Shaping a minibinder against a bacterial carboxymuconolactone decarboxylase-like protein

Our target is a bacterial protein with a carboxymuconolactone decarboxylase-like domain: MIAPRVAPPDVDTNDPIEGSVLAHQPELLHAFLRLYGTLWSHGELDQFTKEMARIRNARTVNCPICKATRFSGARSEGLTEDTVDKIRDGYDASDLTPRHKAVLSWVDAFLADPAGRHESLHKKLLAHFTPAQIVELTAGIGLFMGFSKIAVSLGGLPDEIPVYEQPTPEVPEQP

We start from this 69-residue helical minibinder: MSEEKLEEKKERNADSLEKFLEILVRENKDLIKSSEDLKEMGKQFGPQTAYFDDEEIMEIAEKVMRKLR

The site centres on the target's C-terminal stretch, where a loop containing Pro158, Ile161 and Pro162 leads into a short strand, Tyr164 to Gln166. The binder's first helix lies along this stretch. Its second and third helices meet the same region and also reach the target's Met1, Asn14, Pro16 and Ile65.

Every structure here, and everything we conclude about binding, comes from computation rather than measurement. Each mutant is built on the reference, meaning the best design so far, and compared with it.

1. Phe20Asp is predicted to weaken binding, so the starting design remains the reference. In the binder's first helix, Phe20 rests against the target's Pro158, Ile161 and Pro162. With aspartate, the binder has no reliable placement. A short, charged side chain is probably a poor partner for this nonpolar patch.

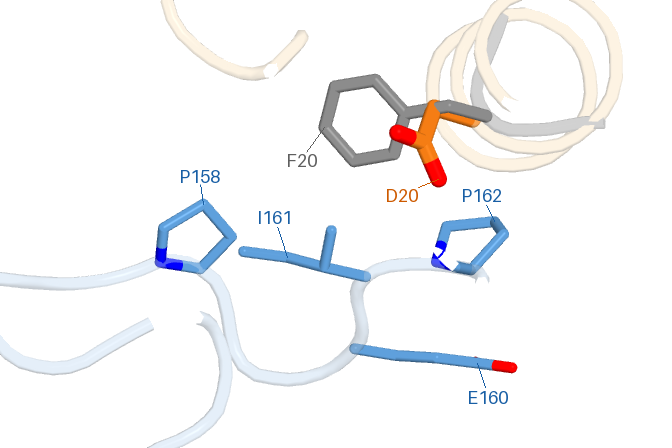
Phe20Asp, laid onto the earlier design's pose beside target Pro158, Glu160, Ile161 and Pro162, with the old side chain gray, the new one orange and target residues blue. In every panel, a dashed line is a polar contact in that particular model; the text follows the consensus of the predictions, so the two can differ.

2. Gln44Leu is expected to enhance affinity and becomes the reference. Neither side chain at this position in the second helix touches the target consistently at this stage, so direct contacts do not explain the gain. Leucine favors helices and may steady the binder, but that is conjecture.

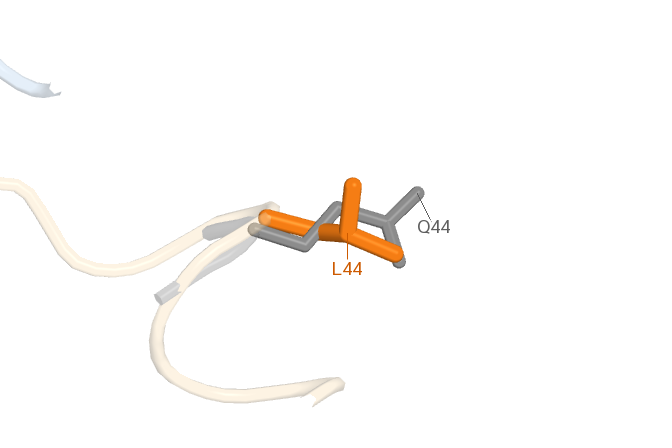
Gln44Leu, with no target residue close enough to be drawn.

3. With Lys9Phe, predicted affinity increases, and we carry it forward alongside Leu44. The lysine in the first helix lies against the target's Glu165. Phenylalanine keeps that contact and extends to Ser72, Gln166 and Pro167, suggesting that a broad ring fills this surface better than a flexible chain. Elsewhere, the binder's Tyr51 leaves target Tyr164 and gains a hydrogen bond to the Glu165 backbone, while its Arg12 is no longer close to the like-charged target Arg75.

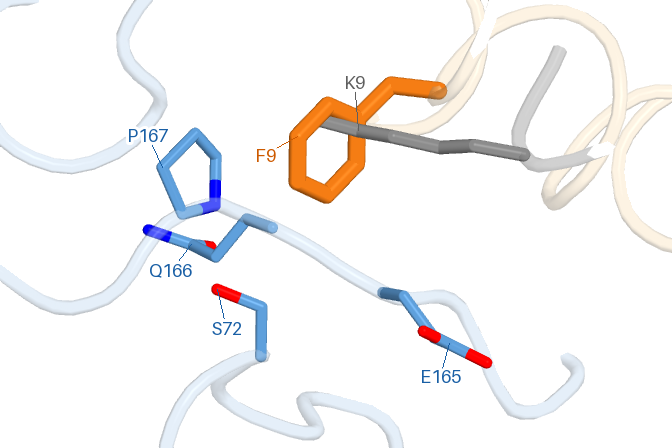
Lys9Phe beside target Ser72, Glu165, Gln166 and Pro167, with the old binder laid onto the new pose.

4. Pro47Gln ranks far worse and is dropped. Near the start of the binder's third helix, the proline nestles among the target's Pro16, Ile65, Ile161 and Tyr164. Glutamine holds on to Pro16 and Ile65 but loses the others, and the binder's Phe20 also parts from Ile161. A flexible polar chain seems unable to replace the compact ring in this largely hydrophobic recess.

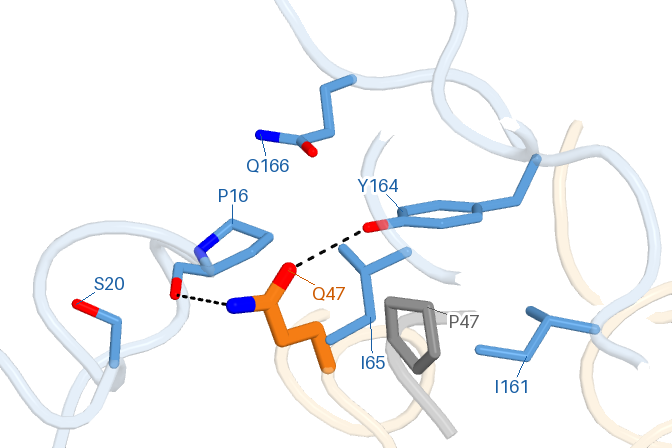
Pro47Gln among target Pro16, Ser20, Ile65, Ile161, Tyr164 and Gln166.

5. Ala50Tyr is predicted to boost binding greatly, and it joins Leu44 and Phe9 in the reference. Alanine, in the third helix, reaches only the target's Asn14. Tyrosine spreads along Thr13, Asn14, Asp15, Pro16 and Gly19, hydrogen bonding to the Gly19 backbone while its own backbone bonds to Asn14. A large ring with a polar tip appears well matched to this surface. Further off, the binder's Met1 moves from target Pro167 to Asn14, and its Lys5 gains contact with Pro167 and a salt bridge to Glu170.

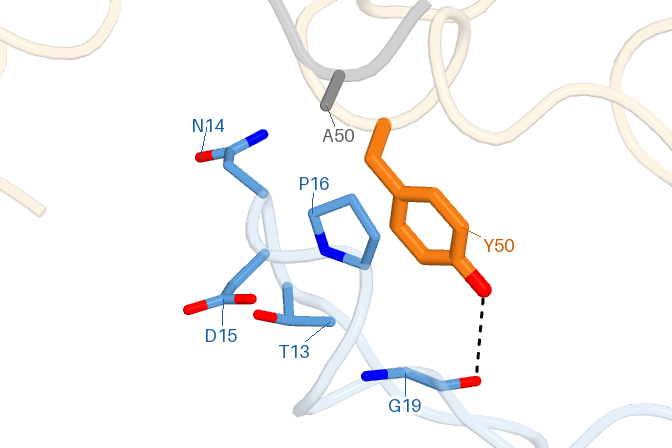
Ala50Tyr beside target Thr13, Asn14, Asp15, Pro16 and Gly19.

6. Tyr50Met is expected to reduce affinity, so the tyrosine stays. Methionine still touches the target's Asn14, Asp15 and Pro16, but exchanges Thr13 and Gly19 for Tyr164 and Gln166. The tyrosine's hydrogen bonds disappear, as does the salt bridge from binder Lys5. Hydrophobic bulk alone apparently replaces only part of what tyrosine offers.

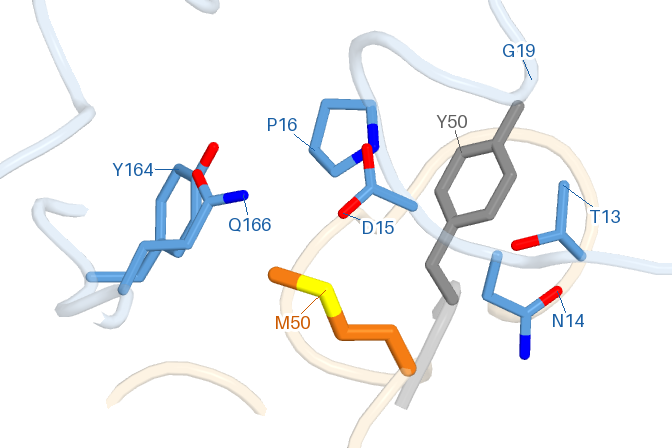
Tyr50Met with target Thr13, Asn14, Asp15, Pro16, Gly19, Tyr164 and Gln166.

7. For Met1Ile, predicted affinity decreases sharply, and we keep methionine. At the binder's N-terminus, Met1 leans on the target's Asn14, whereas isoleucine only grazes Pro167. The binder's Leu44, which by now reaches target Pro4, loses that contact, and its Phe45 loses target Ala3. The interface may shift as a whole, though the local change hardly accounts for so large an effect.

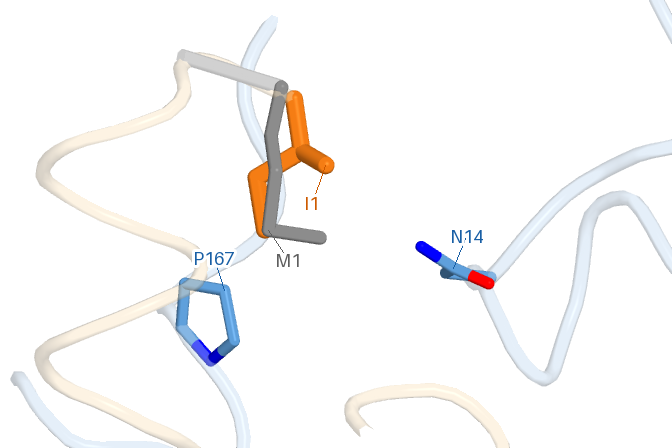
Met1Ile with target Asn14 and Pro167.

8. Ser16Val is predicted to diminish binding substantially and is set aside. From the middle of the first helix, serine hydrogen bonds to the backbone of target Val163 and sits against Tyr164. The valine mutant cannot be positioned with confidence. Valine has no hydroxyl and is branched close to the backbone, so it probably both removes the bond and crowds a close approach.

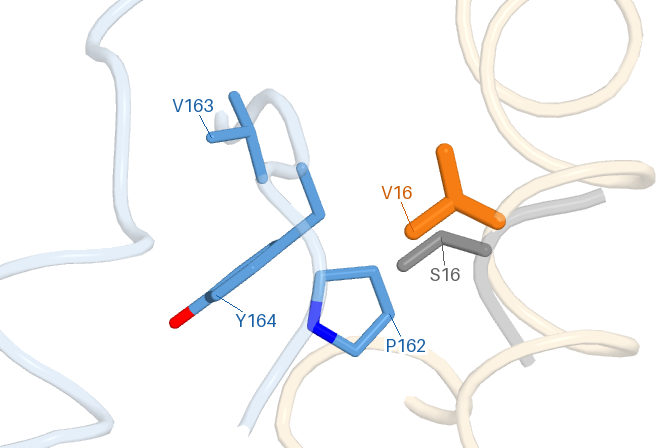
Ser16Val beside target Pro162, Val163 and Tyr164.

9. Asn13Ser ranks much worse, leaving the reference unchanged. One helical turn before Ser16, the binder's asparagine lies against target Glu165 and hydrogen bonds to its backbone. With serine, no dependable binding arrangement emerges. Serine is polar too, but it is shorter and lacks the amide, so reach and bonding geometry are likely to matter here.

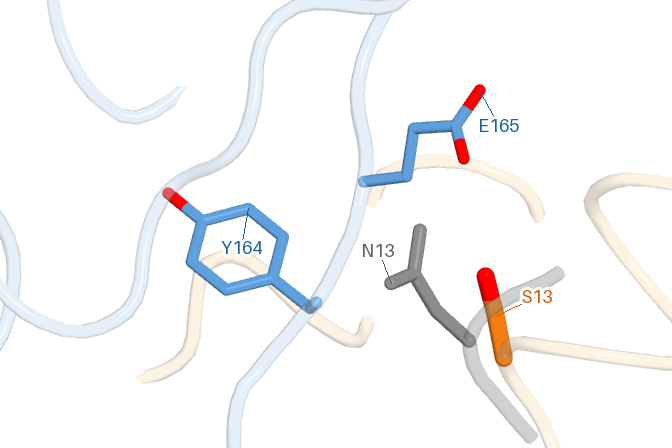
Asn13Ser beside target Tyr164 and Glu165.

10. Phe45Trp is predicted to weaken binding, and we retain phenylalanine. From the binder's second helix, Phe45 touches both the target's N-terminus, at Met1, Ile2 and Ala3, and its loop at Gly156, Leu157 and Pro158. Tryptophan keeps most of this, trades Leu157 for Pro4 and adds a hydrogen bond to the Ile2 backbone. Those contacts give no clear reason for the decline; perhaps the larger ring fits less comfortably between the two segments.

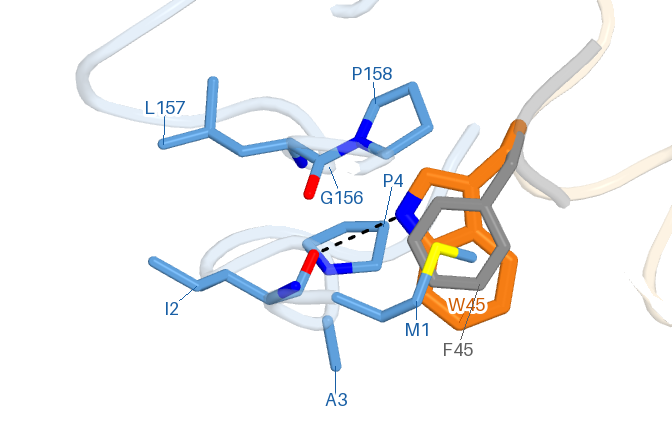
Phe45Trp among target Met1, Ile2, Ala3, Pro4, Gly156, Leu157 and Pro158.

11. With Tyr50Ser, predicted affinity decreases steeply, so the substitution is discarded. Where tyrosine covers the target from Thr13 to Pro16 and reaches Gly19, serine touches only Asn14 and makes none of the hydrogen bonds. Binder Lys5 also loses its salt bridge. Much as with the original alanine, the side chain seems too small to span the site, even with a hydroxyl.

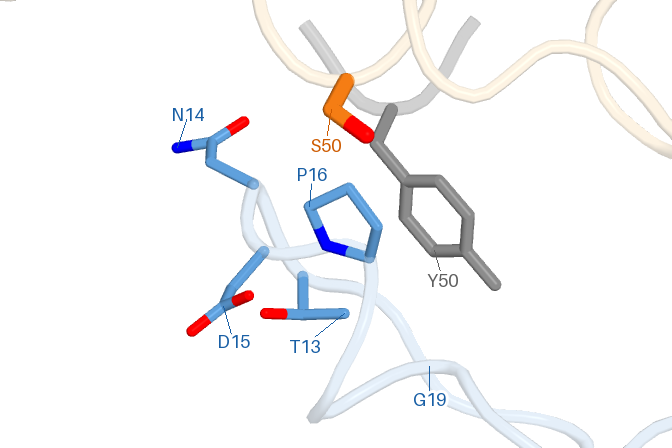
Tyr50Ser beside target Thr13, Asn14, Asp15, Pro16 and Gly19.

12. Pro47Met is expected to reduce affinity markedly, and proline remains. Methionine preserves contact with the target's Pro16, Ile65 and Tyr164 but misses Ile161, while binder Tyr50 slips off Thr13. Since this side chain is nonpolar, polarity is unlikely to be the whole explanation for the glutamine result. Shape or rigidity probably matters as well.

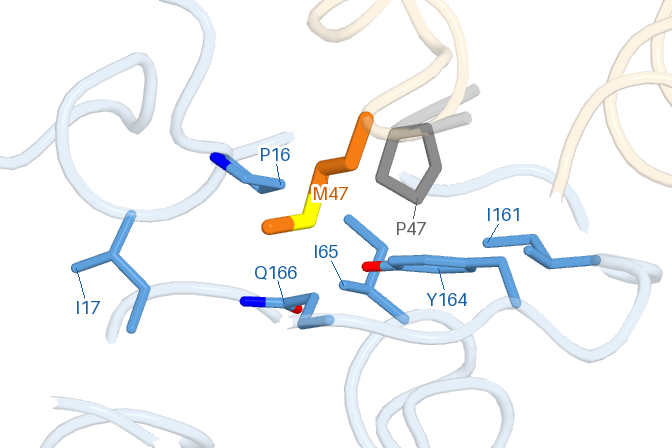
Pro47Met among target Pro16, Ile17, Ile65, Ile161, Tyr164 and Gln166.

13. Ser16Met ranks far worse and is not kept. Serine's hydrogen bond to the target's Val163 backbone and its contact with Tyr164 give way to a complex whose arrangement is uncertain. Methionine is unbranched and at home in helices, yet fares as poorly as valine. The likelier shared problem is extra bulk and the missing hydroxyl.

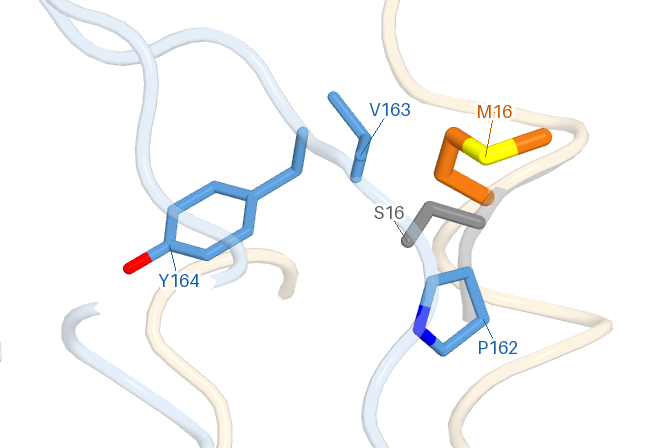
Ser16Met beside target Pro162, Val163 and Tyr164.

14. Phe45Leu is predicted to diminish binding severely, so the reference stands. Leucine still reaches the target's Met1 and Pro158, but gives up Ile2, Ala3, Gly156 and Leu157. The binder's Met1 and Leu6 also lose target Asn14, and the Lys5 salt bridge breaks. Taken with tryptophan, this suggests a space suited to phenylalanine, where too little bulk costs more than too much.

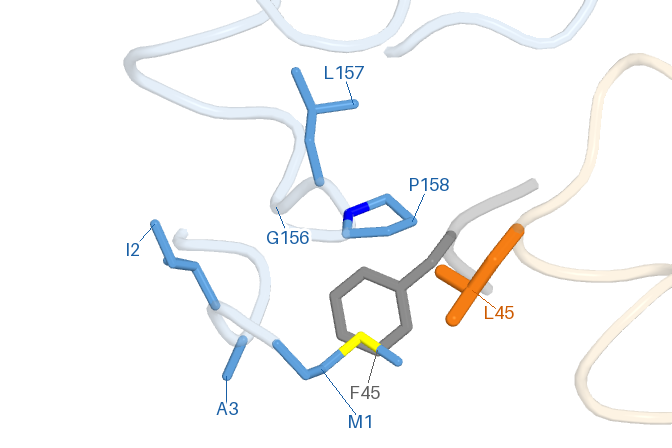
Phe45Leu among target Met1, Ile2, Ala3, Gly156, Leu157 and Pro158.

15. For Pro47Leu, predicted affinity decreases greatly, and again we keep proline. Leucine touches the same target residues, Pro16, Ile65, Ile161 and Tyr164, so its own contacts do not explain the drop. The losses lie elsewhere: binder Met1, Lys5 and Phe45 part from target Asn14, Pro167 and Ile2, respectively. Proline's constrained backbone may set the start of the third helix in a way that helps the rest of the binder sit closely.

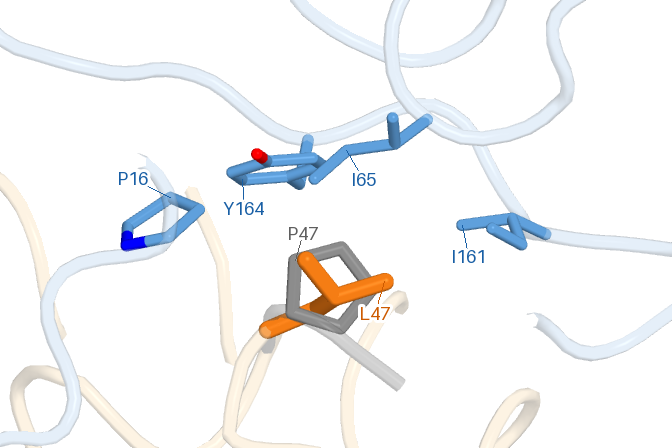
Pro47Leu among target Pro16, Ile65, Ile161 and Tyr164.

16. Lys5Phe is predicted to weaken binding considerably and is dropped. Early in the first helix, lysine runs along the target's Pro167 and pairs with Glu170. Phenylalanine keeps the proline contact but cannot form the salt bridge. Binder Ser16 also loses target Tyr164, and Phe45 loses Ile2 and Ala3. The same exchange ranked better at position 9, plausibly because that lysine had no salt bridge to give up.

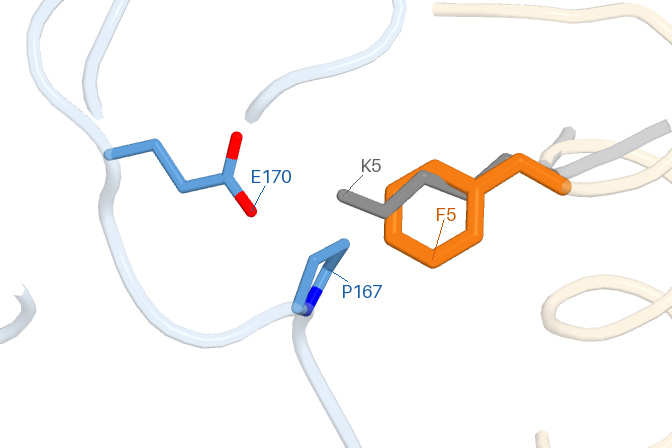
Lys5Phe beside target Pro167 and Glu170.

17. Pro47Arg ranks much worse, and the reference is unchanged. Arginine makes no lasting contact with the target, abandoning proline's place among Pro16, Ile65, Ile161 and Tyr164. The binder's Met1 and Lys5 lose their partners too. A long, charged side chain would be costly to bury here, and like the other replacements it lacks proline's rigid ring.

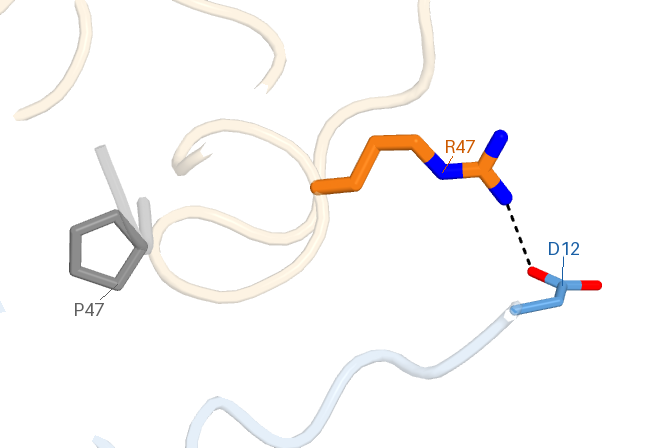
Pro47Arg with target Asp12, the old binder laid onto the new pose.

18. Tyr50Glu is expected to reduce affinity, so we retain tyrosine. Glutamate touches the target's Thr13 and Asn14, hydrogen bonding to the former and to the backbone of the latter, but loses Asp15, Pro16 and Gly19. Binder Lys5 also leaves Pro167 and Glu170. Like methionine, glutamate costs less than serine, which suggests that a longer side chain recovers part of the coverage the ring provides.

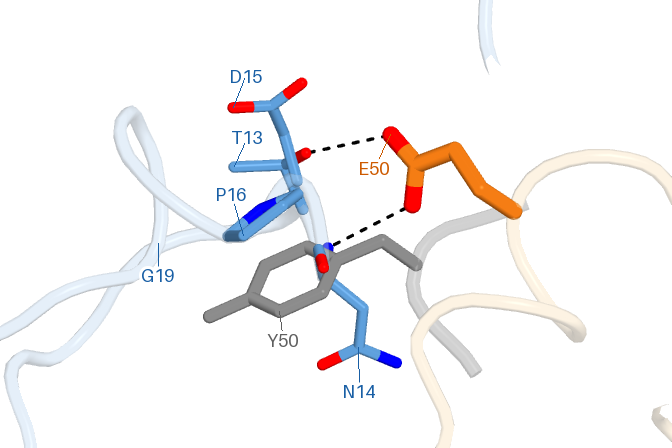
Tyr50Glu beside target Thr13, Asn14, Asp15, Pro16 and Gly19.

The best design overall is mutant 5, Lys9Phe/Gln44Leu/Ala50Tyr, which ranks far better than the start and has a confidently predicted interface: MSEEKLEEFKERNADSLEKFLEILVRENKDLIKSSEDLKEMGKLFGPQTYYFDDEEIMEIAEKVMRKLR

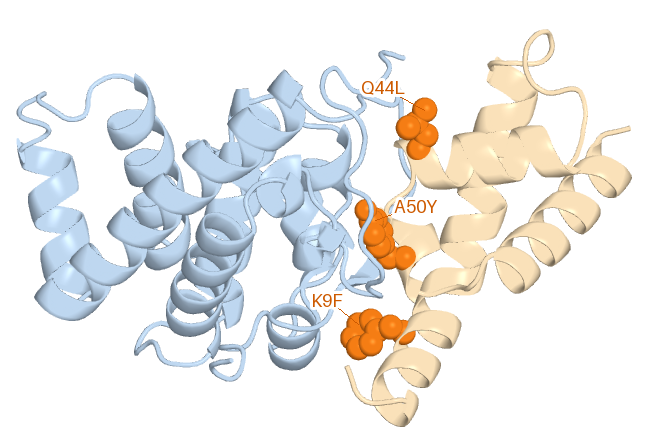
The whole final complex, with the target pale blue, the binder pale orange and the side chains that differ from the start shown as orange spheres.

So what does this target want from a binder? Along its C-terminal stretch, the predictions favor precisely sized polar side chains that bond to the backbone: Asn13 for the target's Glu165 and Ser16 for its Val163. Aromatic rings flank this pair, with Phe9 against target Ser72 and Glu165 to Pro167, and Phe20 over Pro158, Ile161 and Pro162. Toward the end of the helix, they favor Lys5 opposite target Glu170.

On the other helices, the predictions favor Phe45 between the target's N-terminus and its Gly156 to Pro158 loop, Pro47 in the recess by Ile65 and Ile161, and Tyr50 spanning Thr13 to Pro16 and bonding to Gly19. They also prefer leucine at binder position 44, which finally rests against target Pro4 and Pro8, and methionine at position 1, though the reasons are less clear.

They argue against shortening Asn13, putting larger nonpolar residues at 16, placing an acid at 20, removing the charge at 5, resizing Phe45, or replacing Pro47 or Tyr50. Above all, the modelled interface rewards a matching shape: a side chain that touches the same neighbors, or even adds a hydrogen bond, can still lower predicted affinity.